# Reading a nanobody interface with HypC

The starting design is a nanobody that lays its CDR3 loop across the N-terminus, strands and helical region of its target, the hydrogenase assembly protein HypC from the Bacteroidota/Chlorobiota group.

Target: MCLAVPGKVISIDQTDPEMKMAKVNFSGIIKDICVQWLPEVKEGDYVLAHVGMALNILDEKDAKETLELLREMGELDAEMGRDAW

Starting design: EVQLLESGGGEVQPGGSLRLSCAASGFLSDNYFQSWYRQAPGKQREWVSIINVGGVINYAESVKGRFTISRDNAKNTLYLQMSSLRAEDTAVYYCARKDIFRIGGLFWVYEYWGQGTLVTVKP

Modelled complex:
Amino acid sequence: MCLAVPGKVISIDQTDPEMKMAKVNFSGIIKDICVQWLPEVKEGDYVLAHVGMALNILDEKDAKETLELLREMGELDAEMGRDAW
Amino acid sequence: EVQLLESGGGEVQPGGSLRLSCAASGFLSDNYFQSWYRQAPGKQREWVSIINVGGVINYAESVKGRFTISRDNAKNTLYLQMSSLRAEDTAVYYCARKDIFRIGGLFWVYEYWGQGTLVTVKP
């Protein structure tokens, strides 16, 4: 069981029709993500990514909500780790 | 808790056909990927085919035109129709499933594998 992370599509490379790739921005970190399974994807879309592969297109509201929750979890984990020992 | 059960394997002559089935049970997501993999003796497991919830399909180059992935959502069953079988298709075939759940505003990915079904293409 792993989390999937939202990111914003910056550019799409379709030179290989059997392996469409996109550059995706994950809160400032840009990664190459396979978008083969999302034929309707376009620049500016938010995608849900897991293990180098885009799984779904998310609407912006859902993507931003999930990203905010992930940020809060990271901040909470740091606080709990400092206090828990 | 999710279980995948492959069936339909067996022995077949070169040029023959088989249909593999993979029945899924348990608490299944509405958002998922389904795939077939295979592992020949002494080799690494390799991807064969994939279908997503929207019906987007892809195949490994070695099986294109000979294998067809499909599913019956009413029976929660994935199929692999294999035709024009060759000796190099001899392997244990596994179905696999990635289910995506939205829980607490986060997206969680669960991965499940079947036990495999043996396909032997006689030389």

All structures and outcomes here are computed predictions, and none has been confirmed by experiment. Numbering runs sequentially along each chain, without an antibody scheme.

In CDR3, F107 and V109 form backbone hydrogen bonds with target A4 and C2, L106 rests on a hydrophobic patch, and R102 makes salt bridges with target D62 and E65. Binder F33, I50, N52, V56 and N58 gather around target W37.

## L106->V

Q: What happens when L106 in CDR3 becomes valine?

A: The model makes this variant less likely to bind. Leucine lies against target L3, L69, L70 and M73. Valine may be too short to span that patch, though it yields no reliable pose to inspect. The start remains the working design.

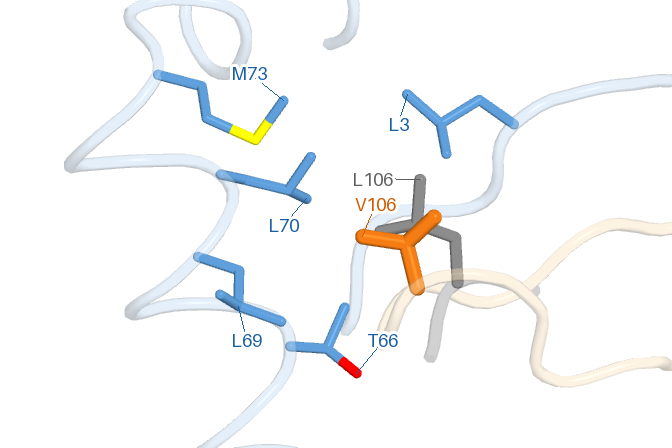
L106->V near target L3, L69, L70 and M73, with the old side chain gray, the new one orange and target residues blue. In every panel, a dashed line is a polar contact in that particular model; only those that persist from model to model count as bonds in the text.

## I100->V + Y110->W

Q: What about valine for I100 together with tryptophan for Y110, both in CDR3?

A: Predicted binding is about as likely as before. V100 only grazes target L48 and L55, where isoleucine sits against L55, while either ring at 110 covers target M1. Neither mutation is kept.

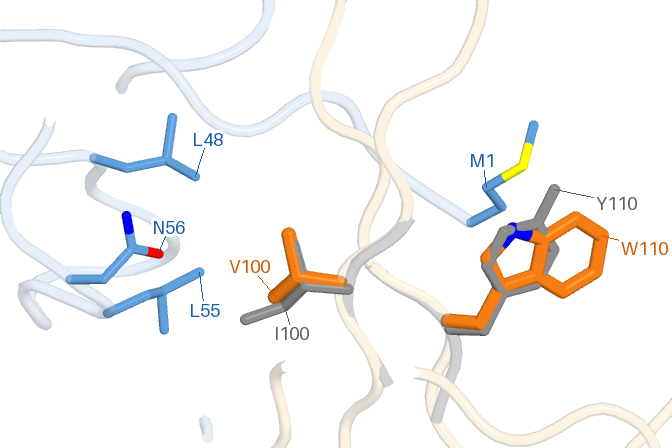
I100->V + Y110->W with target M1, L48, L55 and N56.

## F107->Y + W108->R

Q: How does CDR3 fare with tyrosine at 107 and arginine at 108?

A: This variant is more likely to bind, by the model, and becomes the working design. Y107 retains the backbone bond to target A4 and the packing against L48, L58 and T66. R108 keeps target M1 but loses L3. These contacts do not explain the gain, and neither mutation can be credited alone.

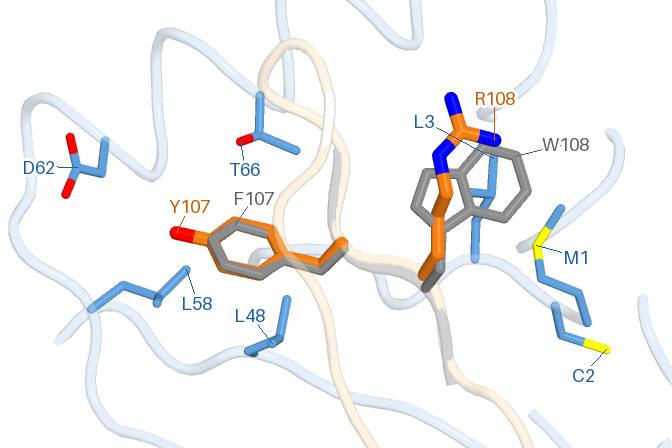
F107->Y + W108->R among target M1, L3, L48, L58 and T66.

## Y107->L

Q: What if leucine replaces the binder's Y107?

A: Binding becomes far less likely in the model, so tyrosine stays. No dependable pose emerges. A branched aliphatic side chain presumably cannot fill the space that a flat ring occupies between target L48, L58 and T66.

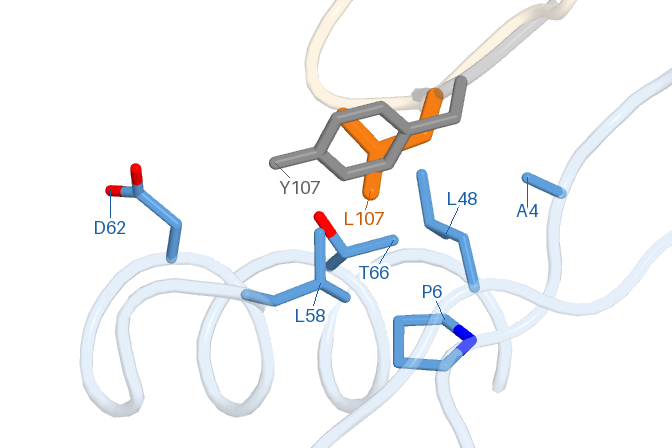
Y107->L beside target A4, L48, L58 and T66.

## Y110->S

Q: What does serine do in place of Y110 in CDR3?

A: It leaves the design less likely to bind, by the model, and is dropped. Serine scarcely reaches target M1, suggesting that the methionine favors a broad ring beside it. Elsewhere, binder W47 gains contact with target Q36 and W37, while binder V56 and N58 lose W37.

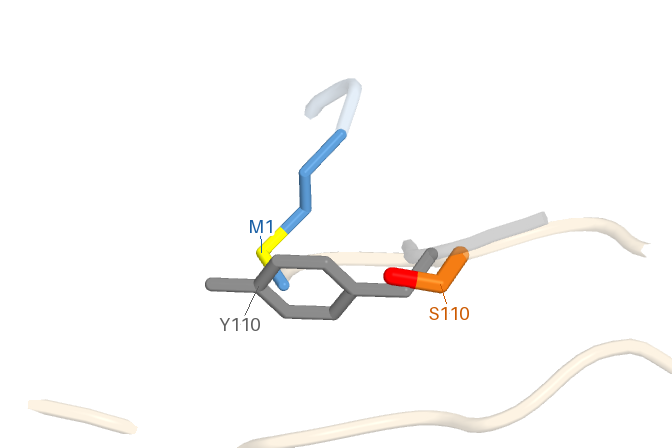
Y110->S next to target M1.

## N58->T

Q: What follows when N58 in CDR2 becomes threonine?

A: The model finds binding more likely, and T58 joins the working design. Both residues touch target W37, but the surroundings change. Binder V53, E61 and I100 gain target N56, E18 and L48, respectively, while losses include the salt bridge from binder K64 to target E18. The benefit may come from this reseating.

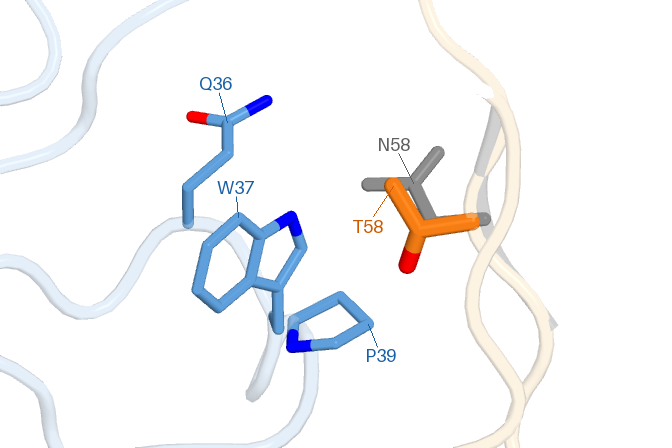
N58->T near target Q36, W37 and P39, with the old binder laid onto the new pose.

## F33->V

Q: How does valine compare with F33 in CDR1?

A: With valine, the design is predicted to be more likely to bind, and the mutation is carried forward. V33 keeps target W37 and gives up L55. Binder N52 and V56 now reach target E40, and binder R108 reaches target L3. A smaller side chain may let the neighboring loops settle closer.

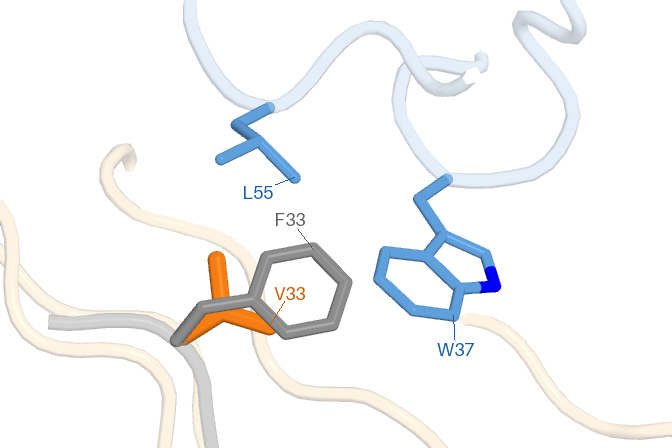
F33->V with target W37 and L55.

## V53->E

Q: What if V53 in CDR2 becomes glutamate?

A: By the model, this variant is less likely to bind, so valine remains. Valine rests against target N56, whereas glutamate finds no lasting partner, and binder N52 loses target W37, L38 and E40. The charge may unsettle CDR2, a cost that new hydrogen bonds elsewhere apparently do not repay.

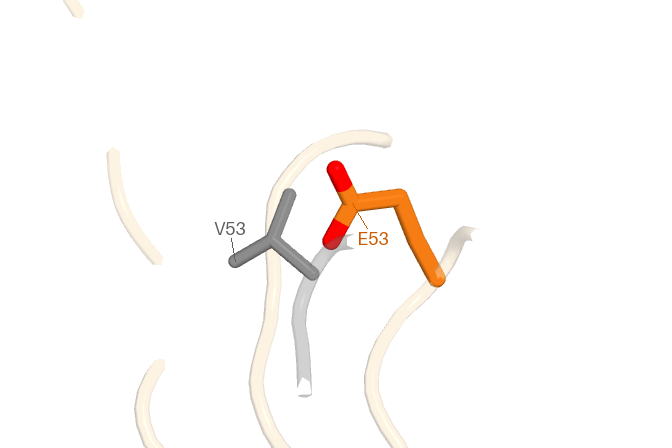
V53->E with the old binder laid onto the new pose and no target residue near enough to draw.

## L106->I + Y110->F

Q: What comes of isoleucine at 106 and phenylalanine at 110 in CDR3?

A: The modelled chance of binding hardly moves, and the working design stands. I106 loses target L3 but holds L69, L70 and M73, while F110 still covers target M1. Hydrophobic bulk at 106 and a ring at 110 seem to matter more than exact identity.

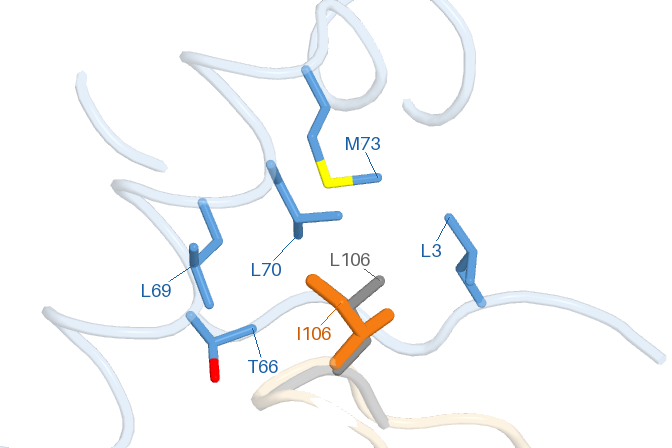
L106->I against target L3, L69, L70 and M73.

## D30->S

Q: What is the effect of serine for D30 in CDR1?

A: The variant is about equally likely to bind, by the model, and is not adopted. Neither residue has a persistent contact with the target, which probably explains why removing the charge matters little.

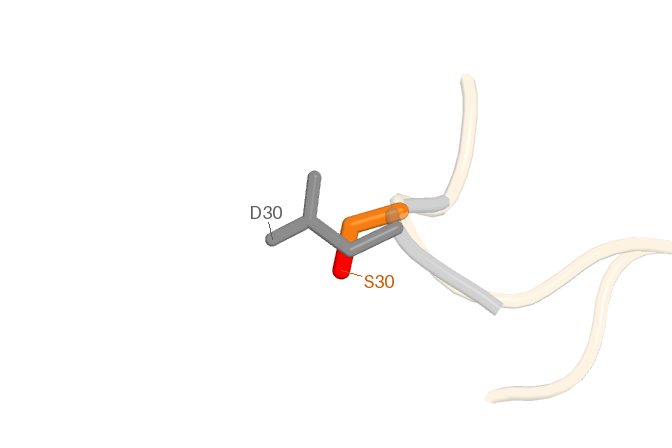
D30->S, with no target residue close enough to show.

## G105->R + Y107->F

Q: What happens with arginine at 105 and phenylalanine at 107 in CDR3?

A: The model rates the pair less likely to bind, and it is set aside. R105 keeps the backbone bond to target T66 and adds packing against E65 and L69. F107 preserves tyrosine's contacts, while binder V56 loses target E40. Added contact evidently guarantees no gain, and the cost could lie with either mutation.

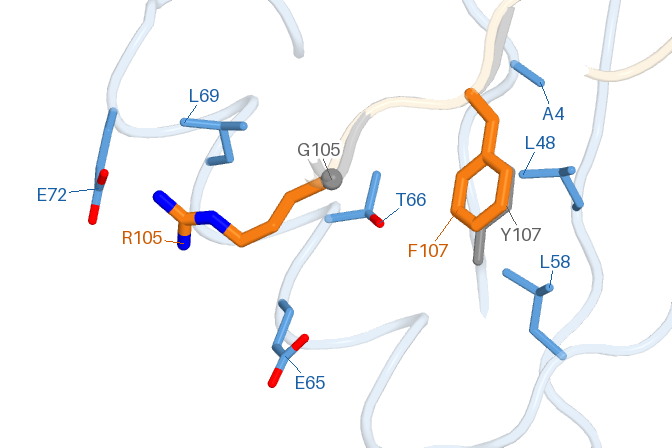
G105->R + Y107->F near target L48, L58, E65, T66 and L69.

## Y107->W

Q: How does tryptophan fare at binder position 107?

A: It makes predicted binding less likely, so Y107 is retained. Tryptophan keeps the same target partners and adds a hydrogen bond to T66, leaving the decline unexplained by contacts. The larger ring may fit less comfortably.

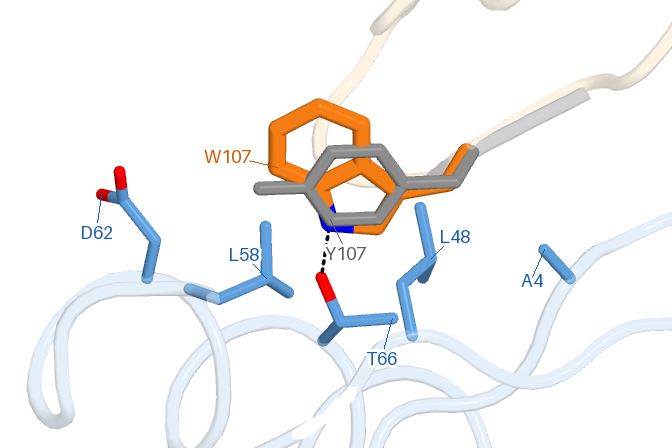
Y107->W among target A4, L48, L58 and T66.

## N52->W + V109->R

Q: What about tryptophan for N52 in CDR2, with arginine for V109 in CDR3?

A: This variant is far less likely to bind, by the model, which cannot place it reliably. In the working design, which stays, N52 hydrogen-bonds to target E40 and the W37 backbone, and V109 lies against target H50 and L55. Either bulky replacement could disrupt a close fit.

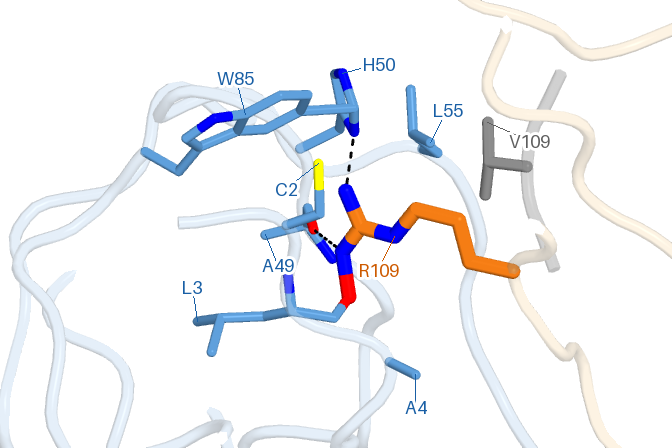
V109->R near target C2, H50 and L55.

## Y107->N

Q: What if the binder's Y107 becomes asparagine?

A: The model judges binding far less likely, and the mutation is discarded. There is no trustworthy pose, but a small polar amide is plausibly a poor partner for target L48 and L58.

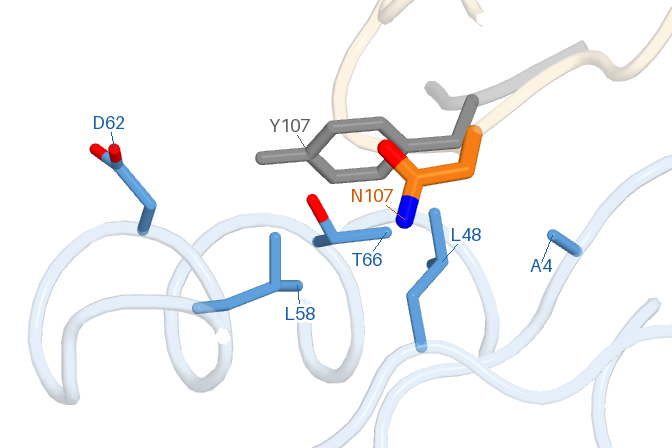
Y107->N laid onto the earlier design's pose, beside target A4, L48, L58 and T66.

## N52->Q + Y107->F

Q: How do glutamine at 52 in CDR2 and phenylalanine at 107 in CDR3 fare together?

A: They make the design far less likely to bind in the model, and neither is kept. Q52 merely brushes the target, losing the hydrogen bonds to W37 and E40, and binder K98 comes off target W37 and L55. F107 keeps its contacts. That points toward the longer amide at 52, although this variant does not isolate it.

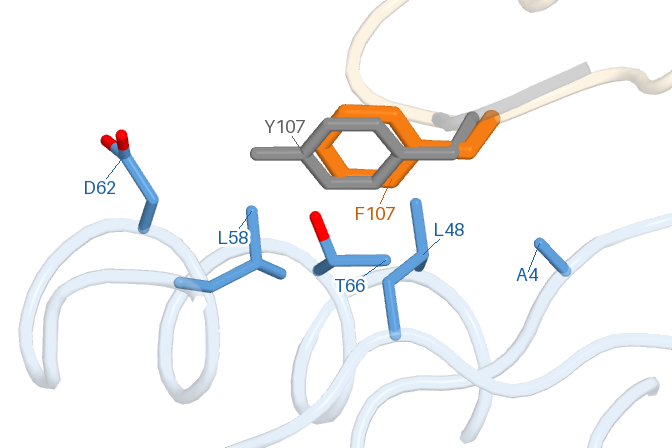
Y107->F with target A4, L48, L58 and T66.

## R108->M

Q: What does methionine do in place of R108 in CDR3?

A: Binding stays about as likely, by the model, and arginine remains. Methionine touches target L3 but loses M1. The positive charge at 108 therefore seems dispensable.

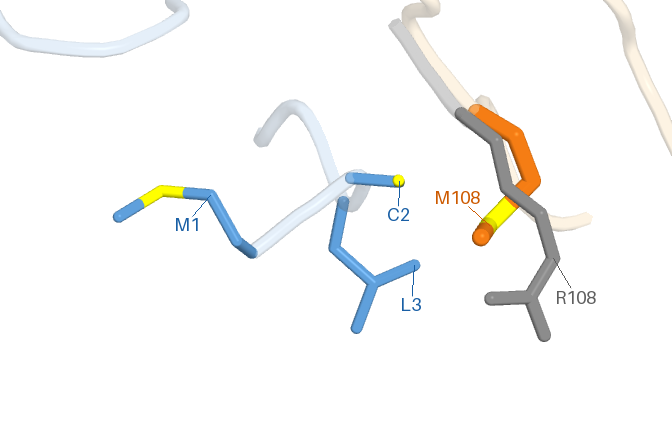
R108->M beside target M1, C2 and L3.

## What HypC wants from a binder

The best design carries F33->V + N58->T + F107->Y + W108->R. By the model, it is far more likely to bind than the start, and its interface is confidently predicted.

Final design: EVQLLESGGGEVQPGGSLRLSCAASGFLSDNYVQSWYRQAPGKQREWVSIINVGGVITYAESVKGRFTISRDNAKNTLYLQMSSLRAEDTAVYYCARKDIFRIGGLYRVYEYWGQGTLVTVKP

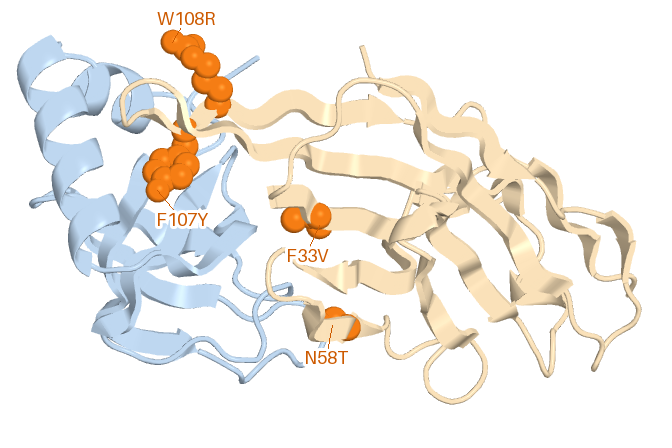
The final complex, with the target pale blue, the binder pale orange and side chains that differ from the start as orange spheres.

The predictions favor a CDR3 whose backbone pairs with target C2 and A4. At binder 107 they favor a single aromatic ring, tyrosine in the best design, over tryptophan and especially over leucine or asparagine. They also favor a leucine-sized hydrophobe at 106 and a ring at 110, while 108 accepts arginine or methionine. Binder R102 supplies salt bridges to the target helix, though no variant tests them.

Around target W37, the predictions favor compact binder residues: valine at 33 and 53, threonine at 58 and a hydrogen-bonding asparagine at 52. They disfavor valine at 106, serine at 110, glutamate at 53, and the paired mutations that enlarge 52, 105 or 109.